# Designing a minibinder for a Lokiarchaeota protein

Our target is a C_GCAxxG_C_C family protein from Candidatus Lokiarchaeota archaeon.

Target sequence: MKNFQGEKNREKGNITMSEVEKAVYLYKKGFRPAQAIVSVYGVRYGMDRDAVLKLAAPFGDGVRSTGNVCGAVIGAIMVLGLKYGNSKPSEYSKKENIDEIVNDFIEKFESMNESIKCDELIGCNLSTEEGKNKATQENLLMNKCPKFVNDAAKILEEMLND

Starting binder: SKEEYRDFGIEVFEDLADMYNLSEEQAEKVYERFEKEYSKFLDNLDFDSDEAKFETYDAIDKIFEEWLASQ

This is the structural model for those sequences.
Amino acid sequence: MKNFQGEKNREKGNITMSEVEKAVYLYKKGFRPAQAIVSVYGVRYGMDRDAVLKLAAPFGDGVRSTGNVCGAVIGAIMVLGLKYGNSKPSEYSKKENIDEIVNDFIEKFESMNESIKCDELIGCNLSTEEGKNKATQENLLMNKCPKFVNDAAKILEEMLND
Amino acid sequence: SKEEYRDFGIEVFEDLADMYNLSEEQAEKVYERFEKEYSKFLDNLDFDSDEAKFETYDAIDKIFEEWLASQ
């Protein structure tokens, strides 16, 4: 689509939207954290965008009843699986397996955020009425979760480029 | 600066046309709306706001959404 850029002498600006920033935008627009991350990064690995959004949809706030890994972390781990995961049982015994890669991601995310569990990250238990009321009154999903999407996407991007 | 956001707006437009899987013909039709509406958006944008990039992305995305809804 090069015909949209106009004439020569037009100076390209230094302002861009990074893929990390795009993931945060998608979350703020209303996608769930896992959806935001996999739709930005998962398409690099041949995934259809609609399919990956549907696959990731269950892992937003709807997982809170299970005690419960942040959707941003889940989304990042799903993308790591697309790049590094094996699709056959015979490949599980290899060095640099997916388990070690996922552990590395988790350690990096915990160093920035101290937990991977949604209720610890936001400071309330969404499975309780008290926690739901606190999250609503303090707007915790909009005040805290964009940072978690940002941090998960940053770590993921660094690991994918290694 | 306003010049930087003109360039950024075109990059955002191209990204969104790809994201919505638009044909070349469809993208050209949306571009006609973009040219008219984005210039007016820029006249009112606070270029120094920490939110300016997200507001710009959202404004252009709304142009795509409105065009798609009219189909």

Every structure and binding effect here is computed rather than measured, and could be mistaken.

## 1. R6F

Carrying R6F, the binder is predicted to bind about as well as its parent, the starting design. Neither arginine nor phenylalanine holds a steady target contact from this spot in the binder's first helix. We keep Arg6.

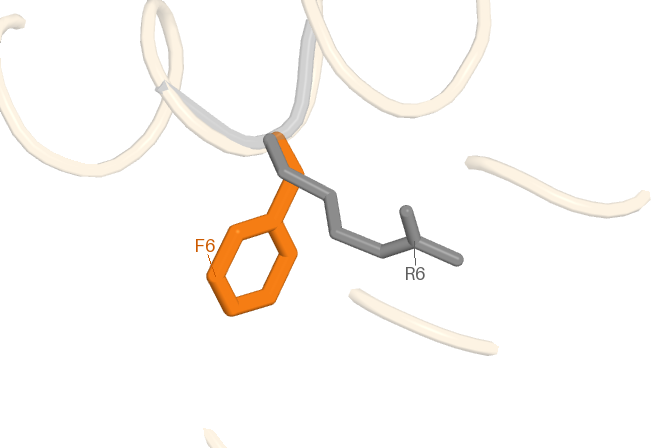
R6F, with the old side chain gray and the new one orange; target residues, blue in these close-ups, are too distant to appear here. Each close-up shows one of several predicted models, with close polar atoms joined by dashes; some don't hold up in repeat predictions, and the text doesn't count them.

## 2. M19K

For M19K, the computed call is weaker binding. The binder's Met19 rests against target Arg49, whereas the lysine version cannot be placed reliably on the target. Bringing a positive charge up to an arginine is a plausible cause. Met19 stays.

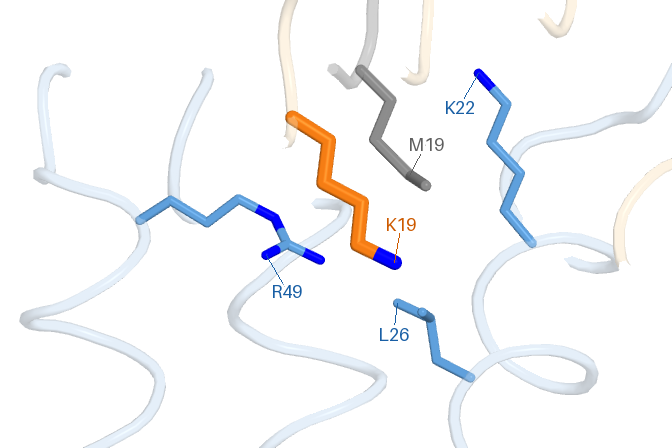
M19K beside target Lys22, Leu26 and Arg49.

## 3. E65K

The E65K variant loses predicted affinity. Glu65, in the binder's third helix, forms a salt bridge with target Lys29. With lysine there, no dependable binding arrangement emerges, probably because attraction has become repulsion. The parent stands.

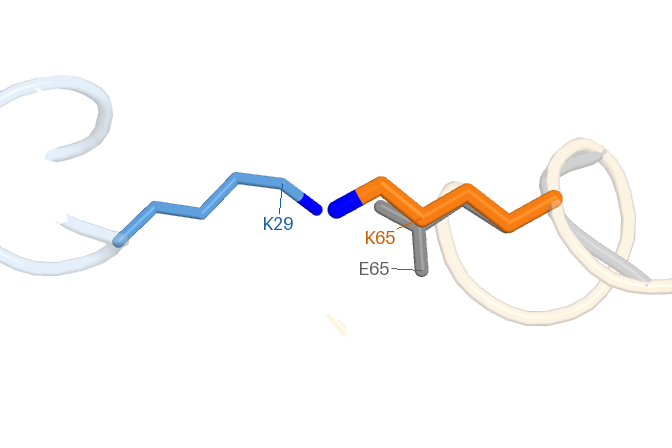
E65K laid onto the parent's pose, near target Lys29.

## 4. L16F and D58A

For this binder, L16F with D58A helps modelled binding. Its Leu16 has no steady partner, but Phe16 reaches target Tyr25. Meanwhile, Ala58 gives up the aspartate's hydrogen bond to that tyrosine and only grazes it. Binder Asp61 now also leans on Tyr25, and binder Tyr20 hydrogen-bonds to target Lys29.

Nonpolar surroundings may suit the tyrosine ring, though we cannot separate the two replacements. Both go into the new parent.

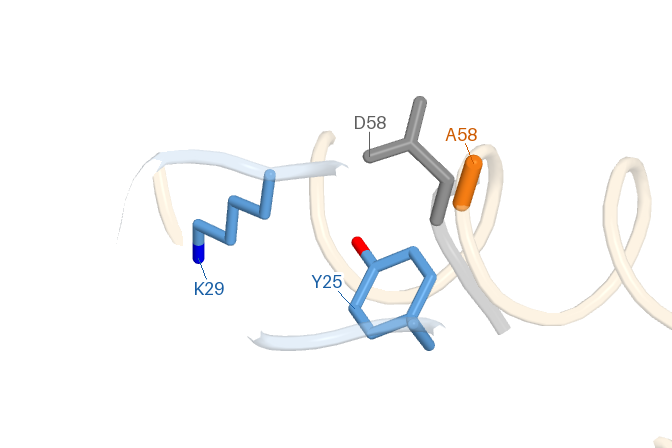
D58A beside target Tyr25 and Lys29.

## 5. M19W

The M19W variant is expected to be a better binder than the parent. Here the binder's Met19 only brushes target Leu26 and Arg49. Tryptophan settles against both, reaches target Phe31, Ser39 and Leu53, and hydrogen-bonds to Arg49 through the backbone. Neighbouring binder Asp18 gains a backbone hydrogen bond to that arginine too.

The broad ring seems to cover a largely hydrophobic patch that methionine leaves underused. We carry Trp19 forward.

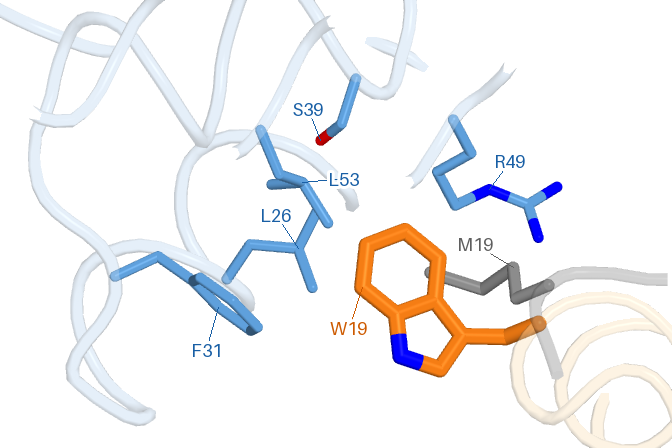
M19W among target Leu26, Phe31, Ser39, Arg49 and Leu53.

## 6. W19Q, N21K, E28D and E55K

With W19Q, N21K, E28D and E55K, the binder is predicted to bind less well than the parent. Of the tryptophan's partners, its Gln19 retains only target Arg49, and its Phe16 loses target Tyr25. Binder Lys21 gains a salt bridge to target Asp48, Asp28 meets target Asn3 and Phe4, and Lys55 finds no steady partner.

The new contacts probably cannot repay the lost hydrophobic ones. We keep none of these replacements.

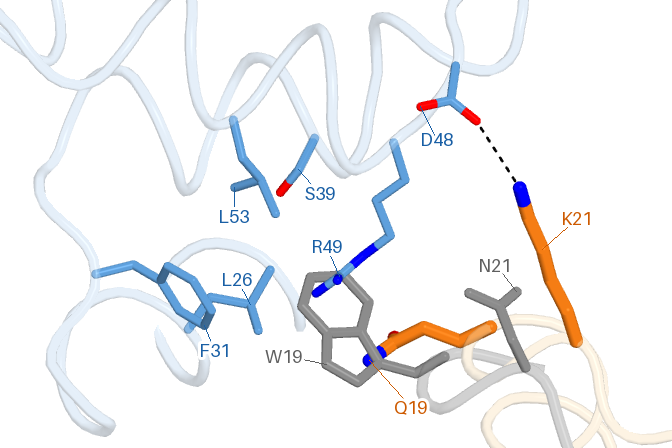
W19Q and N21K with target Leu26, Phe31, Ser39, Asp48, Arg49 and Leu53.

## 7. Y31I

For Y31I, the prediction is no real difference. Tyr31, in the binder's second helix, touches target Phe4, and isoleucine lets that go. The salt bridge from binder Asp7 to target Arg10 also disappears. Both contacts appear dispensable, and the parent is unchanged.

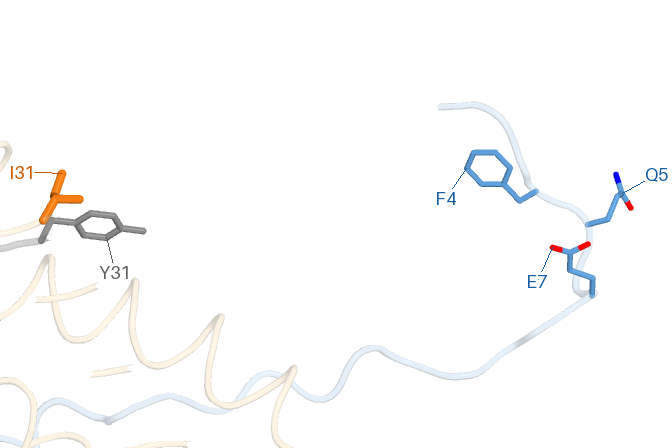
Y31I near target Phe4, Gln5 and Glu7.

## 8. Y5V, I10L, F16W and E35T

The variant combining Y5V, I10L, F16W and E35T drops in computed affinity. The binder's Tyr5 lies against target Ile15, which the shorter valine scarcely reaches. Binder Trp16 preserves the contact with target Tyr25, Leu10 meets target Glu7, and position 35 stays out of contact.

Poorer coverage of Ile15 may be responsible, but nothing isolates it. The parent stays.

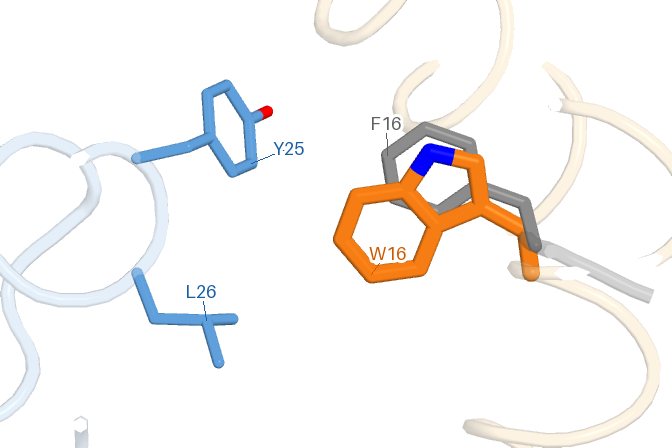
F16W beside target Tyr25 and Leu26.

## 9. E3Y, I10L, V12A and E65D

Together, E3Y, I10L, V12A and E65D improve predicted binding. Binder Tyr3, Leu10 and Ala12 have no steady target partners, and Asp65 maintains the glutamate's salt bridge to target Lys29. Binder Asp7 even loses its bridge to target Arg10.

The contacts do not explain this gain. All four replacements enter the new parent.

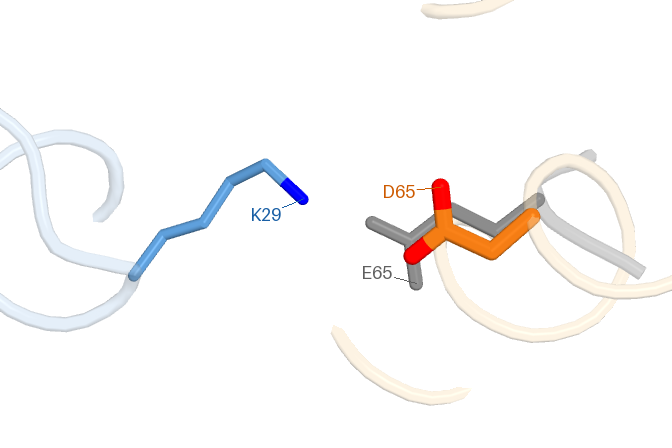
E65D beside target Lys29.

## 10. Y5E, L10I, E35Q and D65I

The design with Y5E, L10I, E35Q and D65I is modelled as a far poorer binder than the parent. Its position on the target is uncertain, so we reason from what is removed: the binder's ring against target Ile15 and its negative charge opposite target Lys29. Either loss could matter, while binder positions 10 and 35 have no steady contact to lose. We set this design aside.

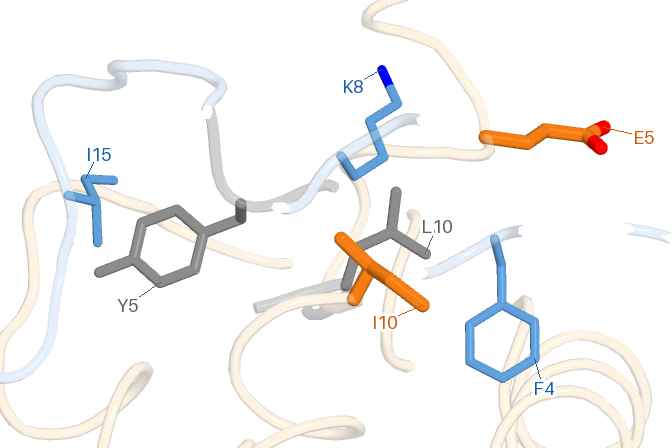
Y5E and L10I laid onto the parent's pose, near target Phe4, Lys8 and Ile15.

## 11. W19D

Carrying W19D, the binder is expected to bind far more weakly than the parent. Its Asp19 makes salt bridges with target Lys22 and Arg49, which sounds attractive. But it abandons target Leu26, Phe31, Ser39 and Leu53, and binder Asp18 loses its hold on Arg49.

This single replacement suggests that matching the nearby charges is no substitute for covering the hydrophobic patch. Trp19 stays.

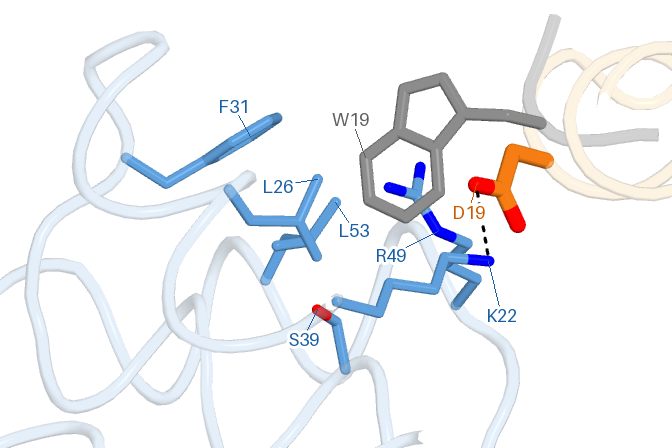
W19D among target Lys22, Leu26, Phe31, Ser39, Arg49 and Leu53.

## 12. F16V and A27F

For F16V with A27F, the computed call is much weaker binding. Binder Val16 fails to reach target Tyr25, and position 27 has no steady contact before or after. The binder shifts, its Trp19 meeting Tyr25 and leaving target Phe31.

Phe16 may help seat the first helix, although the added bulk at 27 could also disturb the binder. Neither replacement is kept.

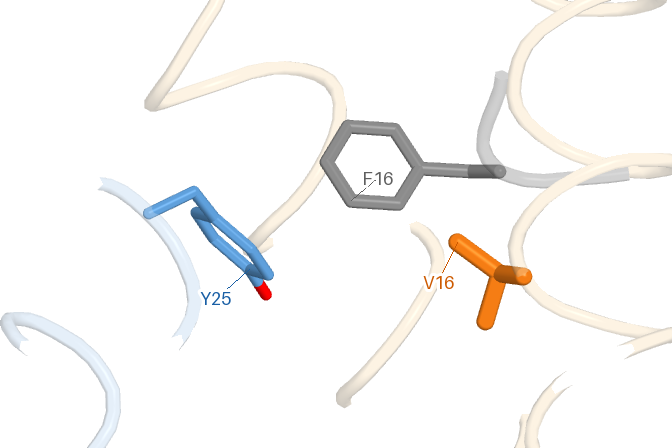
F16V near target Tyr25.

## 13. L10F and Y57R

The variant with L10F and Y57R loses much of its predicted affinity. In the parent, Leu10 has no steady partner, while Tyr57 lies across target Met17 and Tyr25. The variant yields no trustworthy complex. A flexible, charged arginine probably suits that surface poorly, but L10F may contribute. We stay with the parent.

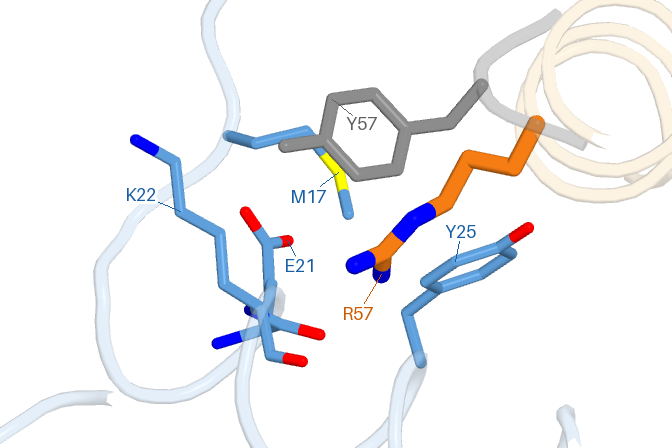
Y57R laid onto the parent's pose, with target Met17, Glu21, Lys22 and Tyr25.

## 14. E4K, E11A, Y20M and A58M

Here, E4K, E11A, Y20M and A58M severely hinder modelled binding. Binder Lys4 loses target Ile15, and Ala11 cannot make the glutamate's hydrogen bond to target Thr16. Met20 has no steady partner, though Met58 does reach target Tyr25.

The binder moves, and its Tyr5 and Phe8 shed contacts along the target's Ile15–Met17 loop. A loosened grip on that loop is a likely explanation, and the parent remains.

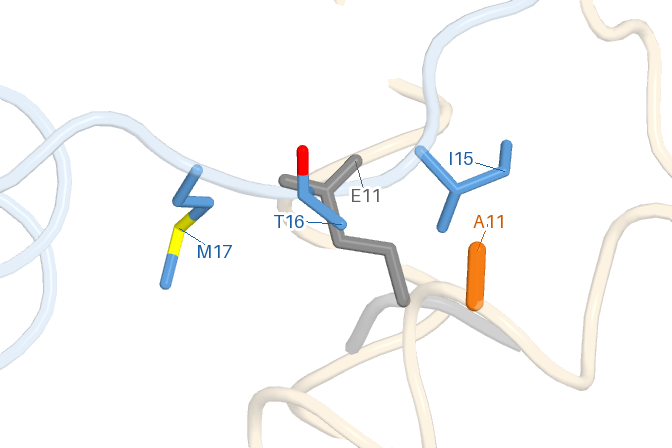
E11A beside target Ile15, Thr16 and Met17.

## 15. Y5W, F8A, Y57F and D61E

The design with Y5W, F8A, Y57F and D61E is predicted to be a much worse binder than the parent. Binder Trp5, Phe57 and Glu61 all preserve their predecessors' contacts. Ala8, however, keeps only target Ile15, where phenylalanine also spans Thr16 and Met17.

The binder shifts, breaking hydrogen bonds to Thr16 and the bridge from its Asp65 to target Lys29. The missing ring is a reasonable suspect, but is never tested alone. We keep the parent.

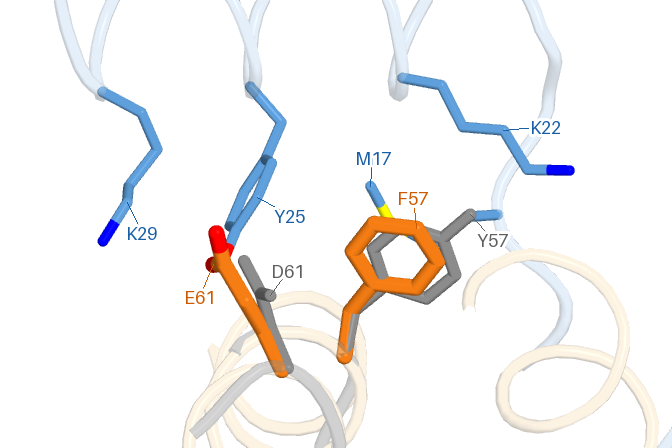
Y57F and D61E, the parent laid onto the new pose, with target Met17, Lys22, Tyr25 and Lys29.

## 16. Y5Q, Y31F, A58S and D61Q

With Y5Q, Y31F, A58S and D61Q, the binder's computed binding falls far below the parent's. Its Gln5 leaves target Ile15, and position 31 has no steady contact either way. Binder Gln61 still hydrogen-bonds to target Tyr25 but, being neutral, forfeits the salt bridge to target Lys29.

Binder Ser58 offers that lysine a hydrogen bond, apparently too little compensation, and the binder settles differently. Nothing carries forward.

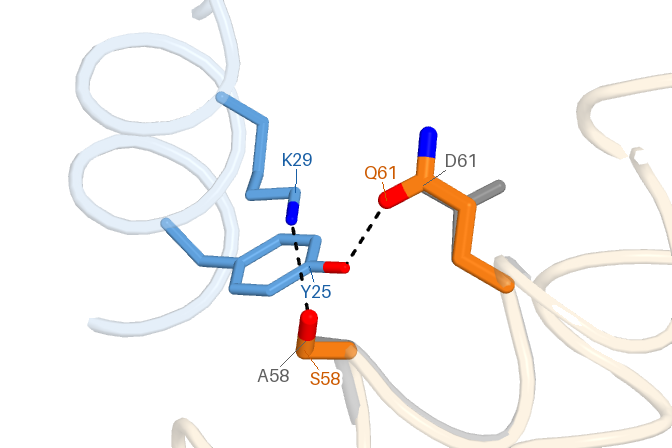
D61Q and A58S, the parent laid onto the new pose, with target Tyr25 and Lys29.

## 17. D15E and F54P

For D15E with F54P, the prediction is far weaker binding. Binder Glu15 preserves the salt bridge to target Lys22. Pro54, though, loses all the phenylalanine's contacts with target Met17, Glu21, Val24 and Tyr25. Proline also tends to disrupt helices, making it the likelier cause. The parent stands.

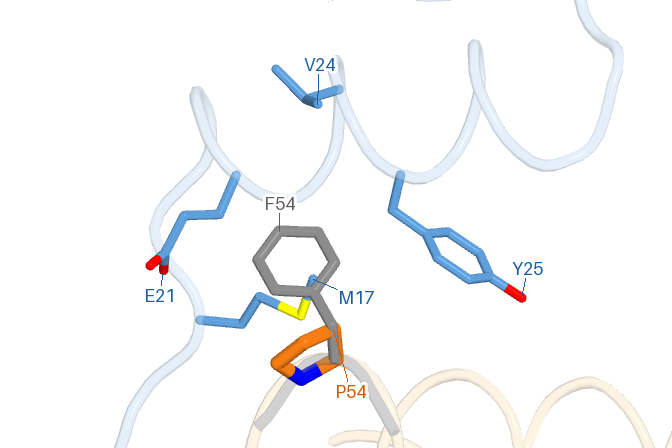
F54P near target Met17, Glu21, Val24 and Tyr25.

## What this target wants

The best design is number 9, with a confidently modelled interface and far better predicted binding than the start. It carries E3Y, I10L, V12A, L16F, M19W, D58A and E65D.

Final binder: SKYEYRDFGLEAFEDFADWYNLSEEQAEKVYERFEKEYSKFLDNLDFDSDEAKFETYAAIDKIFDEWLASQ

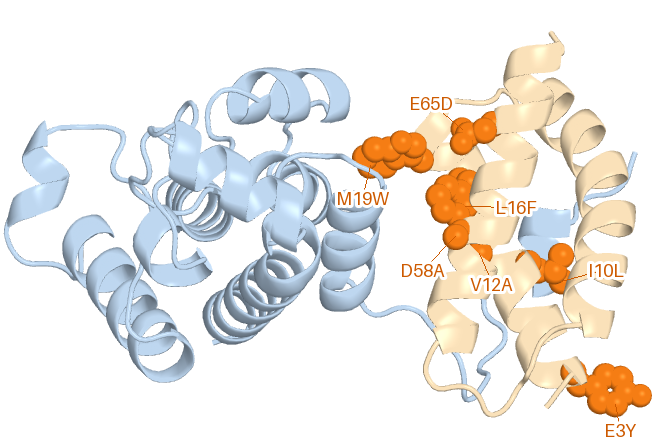
The final complex, with the target pale blue, the binder pale orange and side chains that differ from the start as orange spheres.

The predictions favor aromatic side chains on the binder's first and third helices. The clearest case is Trp19, covering the target patch around Leu26, Phe31 and Leu53. With evidence only from combined replacements, they also favor binder Tyr5 and Phe8 along the target's Ile15–Met17 loop, and Phe16, Phe54 and Tyr57 around target Tyr25.

Around these rings, the preferred design places acidic binder residues opposite basic target ones: Asp15 at Lys22, Asp18 at Arg49, and Asp61 and Asp65 at Lys29. Binder Glu11 and Lys53 add hydrogen bonds to target Thr16.

The predictions argue against charged or small polar residues at binder position 19, a positive charge facing target Lys29, shrinking those interface rings, and proline within the third helix. Above all, they favor keeping the hydrophobic surface covered, even when giving it up would buy new salt bridges.